Mutating a Minibinder Against SpoIIID

How does a small protein hold on to a helical surface crowded with arginine and lysine? These side chains end in positive charges but have nonpolar stems, and here they lie among glycines, histidines and a tyrosine. The surface belongs to SpoIIID, a bacterial transcriptional regulator of sporulation.

Target sequence: MHDYIKERTIKIGKYIVETRKTVRVIAKEFGVSKSTVHKDLTERLPNINPELANQVKQILDYHKSIRHLRGGEATRKKYKQSTKKEAVNK

Starting binder: MSSLIILIVALFVASLDDDDLDNFLDMWGIFVELVGPDNITVEDVKELIEHVREFLAEEEEEDEEAQ

Co-folded model of the target and the binder:
């Protein structure tokens, strides 16, 4: 692993722990793709600093759960009355 | 499930990254549960896809404003 990739990986990892920003936002700020950020944090960082990687993993899991909760709530709200609409649906 | 529904879903899913696909699959499951798999029409699927597009667009705007 090249030293500058290792250094970028640590920098992104510390930044996400400090800010709790999403991968998408961090990719924009660092000028790299979302795939590169995700690879740095999930594949490279555990081999460099496992303790930091664990902290990052908790944040990534939190973001995923929040997206699922928001999407689920919005969808459930949209279709919560589908039983009434389903009864009218032909 | 109709072949047209499968095609519409496949075309939409092909446009999504892995994170958005995860979101769509969860929202799809809730949609199927509440509507009922035997009651789903092409129009219902189109409506869900538009709902998902709107949700994903709102998430991107909120992320940018959170800075």
């Amino acid at each position: 692993m090249h030293d500058y990739i290792k250094e970028r990986t640590i920098k992104i990892g510390k930044y996400i722990v400090e800010t709790r920003k999403t991968v998408r936002v961090i990719a924009k700020e660092f000028g790299v793709s979302k795939s590169t950020v995700h690879k740095d944090l999930t594949e490279r960082l555990p081999n460099i600093n496992p303790e930091l990687a664990n902290q990052v993993k908790q944040i990534l899991d939190y973001h995923k759960s929040i997206r699922h909760l928001r999407g689920g709530e919005a969808t459930r709200k949209k279709y919560k009355q589908s039983t009434k609409k389903e009864a009218v649906n032909k | 499930m109709s072949s047209l529904i499968i095609l519409i879903v496949a075309l939409f899913v092909a446009s999504l990254d892995d994170d958005d696909l995860d979101n769509f699959l969860d929202m799809w499951g809730i949609f199927v549960e509440l509507v009922g798999p035997d009651n789903i029409t092409v129009e219902d699927v189109k409506e869900l896809i538009e709902h998902v597009r709107e949700f994903l667009a709102e998430e991107e705007e909120e992320d940018e404003e959170a800075q």

All structures here are computed, and every verdict on binding comes from a prediction about the interface, not from a measurement. Mutations are always in the binder. Each variant is built on and compared with the baseline, the best design so far.

What happens when helix 2 receives N23D and D26F?

Result: The variant is expected to be a stronger binder and becomes the baseline. Position 23 trades a hydrogen bond to the backbone of target R67 for a salt bridge with that arginine, while binder D19 loses its own. F26 rests against target H68, which the aspartate only grazed. Either mutation could be responsible.

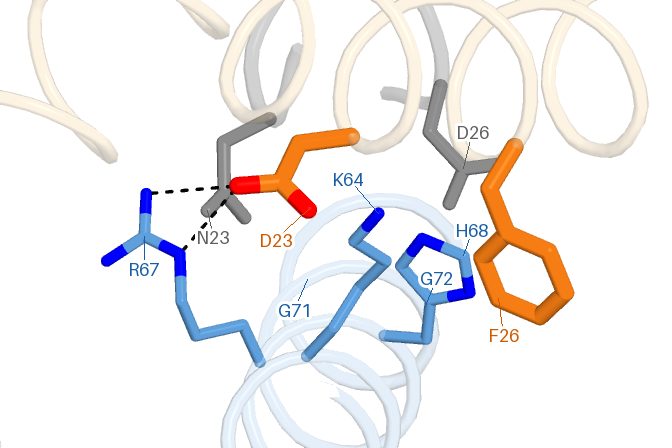
N23D and D26F near target R67 and H68, with old side chains gray, new ones orange and target residues blue. Each close-up shows one of several predicted models, with close polar atoms joined by dashes; the text goes by what most predictions agree on, which may be fewer bonds.

Does reversing a charge in helix 3, with E64K, matter?

Result: Predicted binding is about the same, and the baseline stays. The salt bridge to target K28 disappears, which suggests that it contributes little.

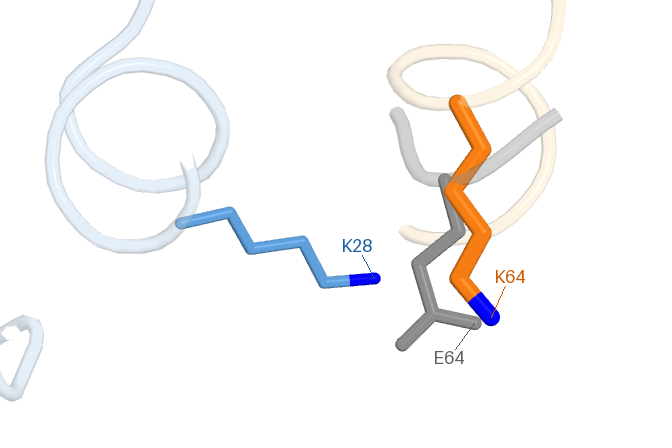
E64K beside target K28.

How does H51Y, in helix 3, fare?

Result: A weaker binder is expected, so H51 stays. Tyrosine still meets target A74 and K78 but loses histidine's packing and hydrogen bond with T75. Binder E59 also loses its salt bridge to target R70. The longer side chain may fit poorly here.

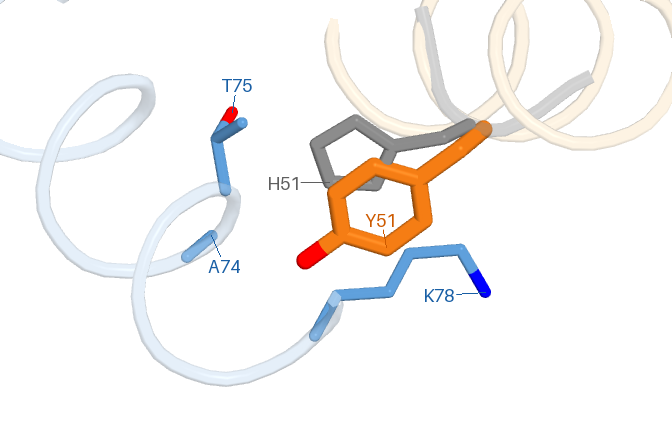
H51Y near target A74, T75 and K78, with the old binder laid onto the new pose.

What does lengthening an acid in helix 2, with D19E, do?

Result: This variant is expected to be a stronger binder, and E19 is carried forward. Glutamate lies against target H38, which aspartate hardly reached, so the extra methylene probably helps. Binder F55 meanwhile loses contact with target R67.

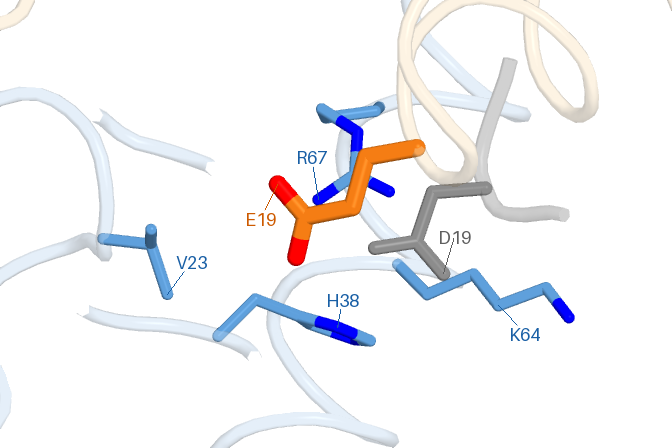
D19E near target V23, H38 and R67.

What follows from F31I in helix 2?

Result: It is expected to be a far weaker binder and is dropped. Isoleucine keeps contact with target Y79 and adds T75, but perhaps cannot replace the pairing of aromatic rings. Elsewhere, binder F55 and E59 gain contact with target R67, while E19 leaves target H38 and E59 loses its bridge to target R70.

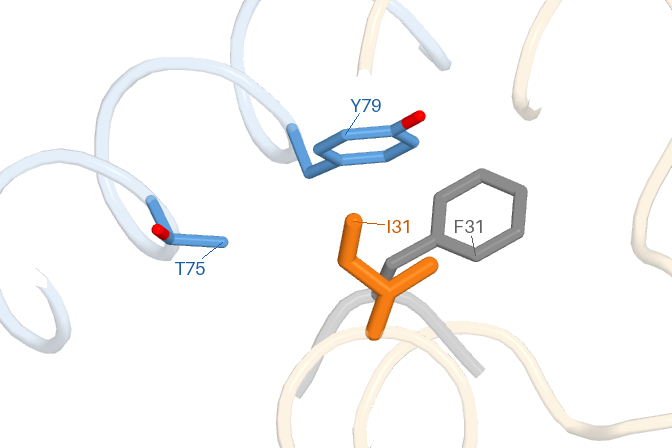
F31I beside target T75 and Y79.

How do F26L and L34Y, both in helix 2, compare with the baseline?

Result: The pair is expected to make a weaker binder and is set aside. L26 keeps target H68 but loses G72, while Y34 adds target K80 to R76 and Y79. Binder E19 parts from target H38, and D20 loses a salt bridge to target K34. Neither mutation can be blamed alone.

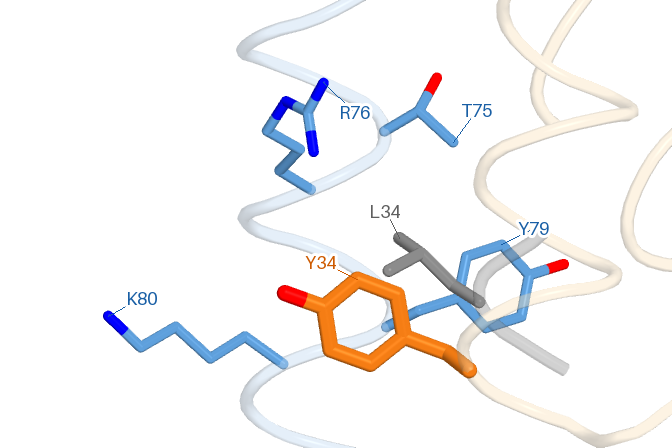
L34Y near target R76, Y79 and K80.

What if E19N in helix 2 accompanies F55A in helix 3?

Result: A much weaker binder is expected, and neither is kept. N19 hydrogen-bonds to target H38, but alanine gives up the ring's contacts with target R70 and G71. Salt bridges to target K34, R24 and R70 also vanish. The missing ring is a plausible cause, though so is the missing charge.

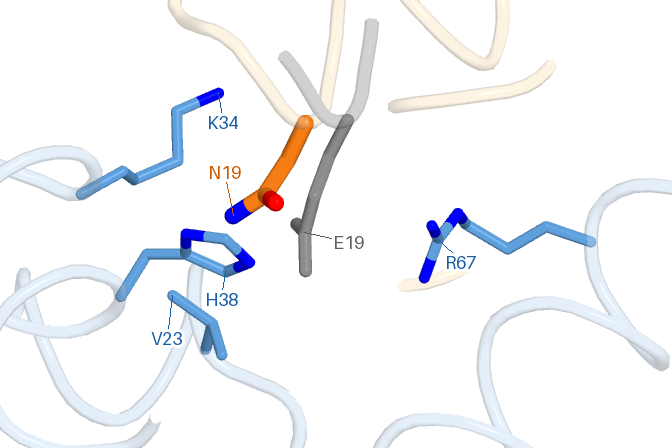
E19N near target K34, H38 and R67.

What comes of N39K in a loop together with E47W in helix 3?

Result: The variant is expected to be a far weaker binder, so the baseline holds. Beforehand, N39 has no consistent target contact and E47 only skims target K78 and Y79. The mutated binder cannot be placed reliably, so contacts do not explain the outcome.

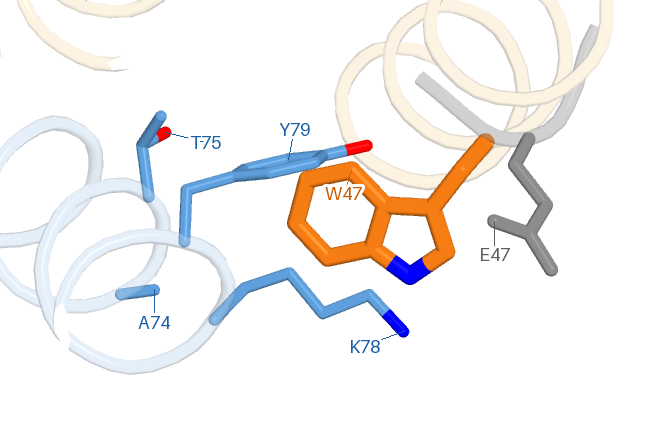
E47W with target K78 and Y79.

Where do E19D and F26L leave the design?

Result: They are expected to give a weaker binder and are discarded. D19 no longer rests on target H38, L26 loses target G72, and binder D20 swaps bridges with target R24 and K34 for one with R67. This agrees with the earlier preference for E19, although F26L may contribute.

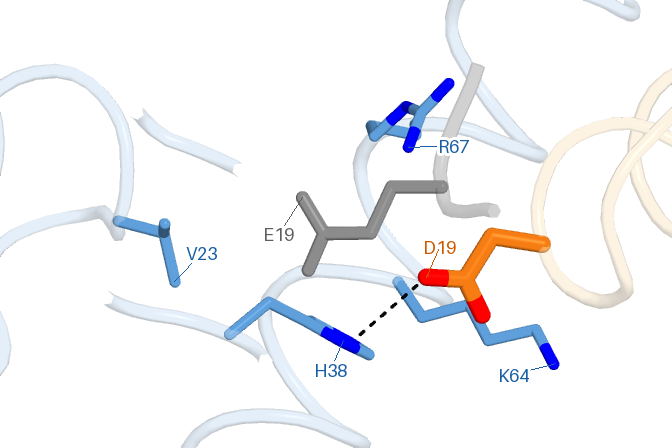
E19D near target H38 and R67.

What is the effect of removing two acids from helix 3, with E60A and E64L?

Result: A stronger binder is expected, and both enter the baseline. A60 settles against target R24, which glutamate only brushed, and L64 keeps contact with target K28 without the salt bridge. Nonpolar groups may suit the stems of these basic residues. Among other shifts, binder E19 reaches target V23 and D23 hydrogen-bonds to target H68.

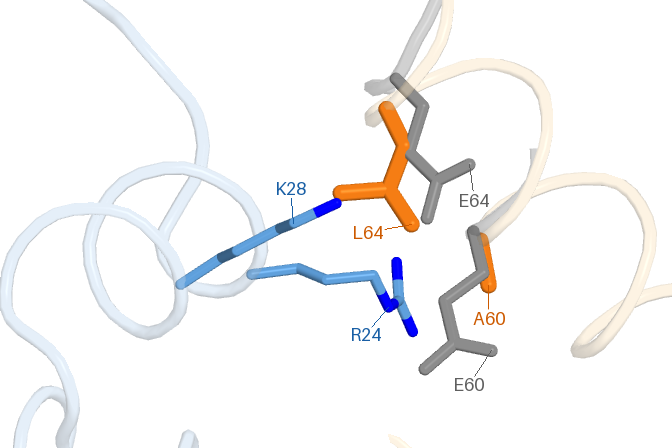
E60A and E64L beside target R24 and K28.

How do more polar rings, F26H and F55Y, perform?

Result: This is expected to be a weaker binder, so both phenylalanines stay. The new rings keep the old contacts and add backbone hydrogen bonds, H26 to target H68 and Y55 to target R67 and G71. Binder D23, however, loses its hydrogen bond to target H68. The new bonds may not repay the cost of taking polar groups out of water.

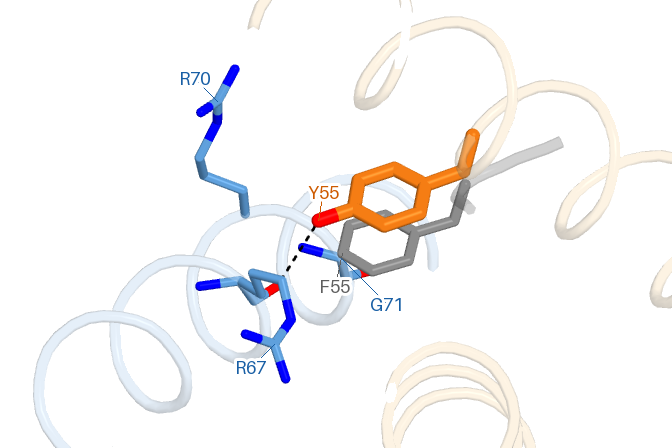
F55Y near target R67, R70 and G71.

What about V35M in helix 2 with E59V in helix 3?

Result: Together they are expected to make a stronger binder, which becomes the baseline. Methionine touches target Y79, as valine did. V59 gives up the salt bridge to target R70, while binder F55 gains target R67 and L64 loses target K28. Better nonpolar fit is possible, but the contacts offer no clear explanation.

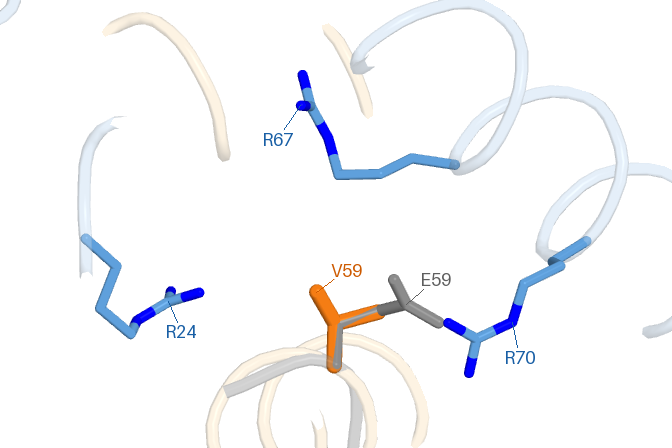
E59V near target R24, R67 and R70.

How does the binder respond to D17E in a loop plus F55E?

Result: It is expected to be a much weaker binder, and both are dropped. Position 17 keeps its salt bridge to target K34. E55, though, only grazes target G71 and A74, whereas the ring covered R67, R70 and G71. That lost packing is the likelier cause.

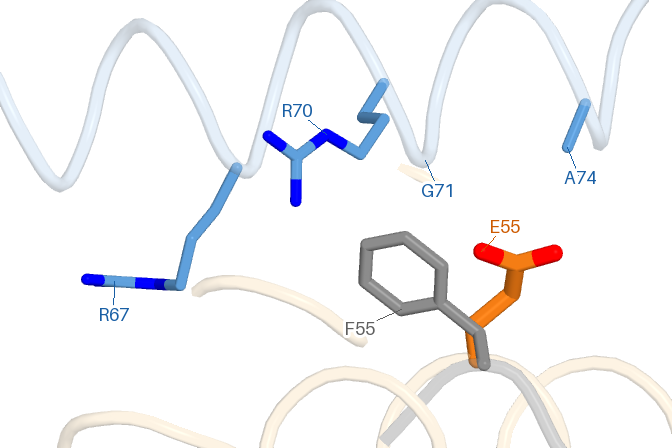
F55E near target R67, R70, G71 and A74.

What do D18E in helix 2 and H51F in helix 3 bring?

Result: Binding is expected to be about unchanged, and the baseline stays. E18 remains against target H38 and adds a hydrogen bond to target S35. F51 keeps contact with target A74, T75 and K78 but cannot hydrogen-bond to T75.

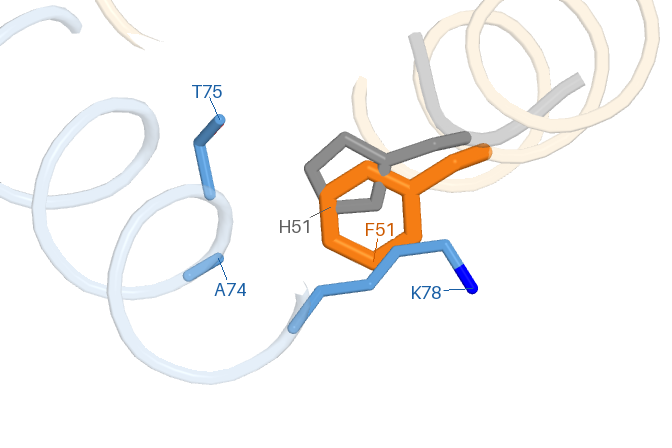
H51F, from the paired variant, near target A74, T75 and K78.

And H51F alone?

Result: Neither a stronger nor a weaker binder is expected, so H51 remains. Packing again survives without the hydrogen bond, which therefore seems dispensable, and D18E apparently adds little. Tyrosine's trouble here may come from accommodating its hydroxyl.

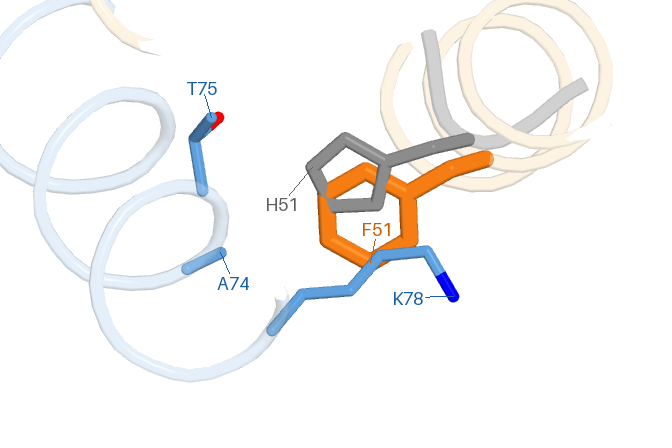
H51F alone near target A74, T75 and K78.

What happens with L34F in helix 2 and D63L in helix 3?

Result: A far weaker binder is expected, and neither is kept. F34 adds target K80 to leucine's contacts. L63 lies against target R24 and V25 but forfeits a hydrogen bond to T22 and a salt bridge to R24. Binder E19 also leaves target V23 and H38. Lost polar bonds, extra bulk at 34, or both could explain this.

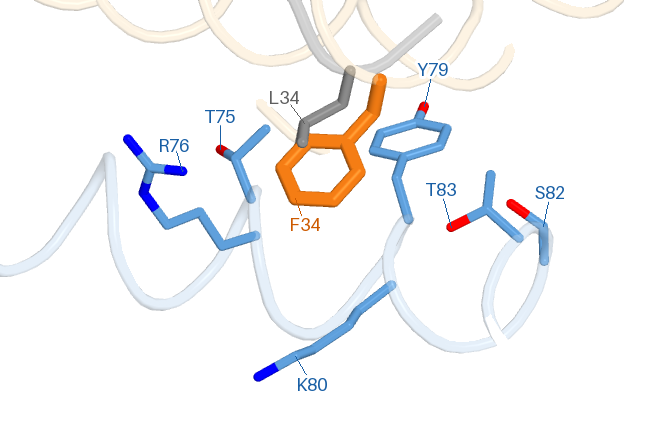
L34F near target R76, Y79 and K80.

The best design overall carries D19E, N23D, D26F, V35M, E59V, E60A and E64L. It is expected to be a far stronger binder than the start, and its interface is predicted with confidence.

Final binder: MSSLIILIVALFVASLDDEDLDDFLFMWGIFVELMGPDNITVEDVKELIEHVREFLAEVAEEDLEAQ

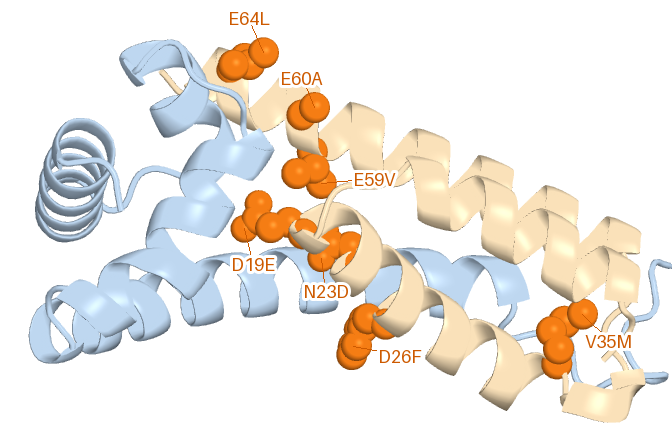
The final complex, with the target pale blue, the binder pale orange and the mutated side chains as orange spheres.

The predictions favor a largely nonpolar face along the target helix from R67 to Y79. On the binder, this means phenylalanine at 26, 31 and 55, supported by M27, I30, L34, M35 and L48, with histidine or phenylalanine at 51. Of the three phenylalanines, only F31 is tested alone.

Around that face, they favor well-placed acids: E19 reaching target H38, D23 paired with target R67, and probably D63 at target T22 and R24. Binder positions 59, 60 and 64 can be nonpolar despite the basic residues nearby. They disfavor isoleucine at 31 and tyrosine at 51 and, on evidence from paired mutations only, aromatic rings at 34 and smaller or more polar replacements for F26 and F55.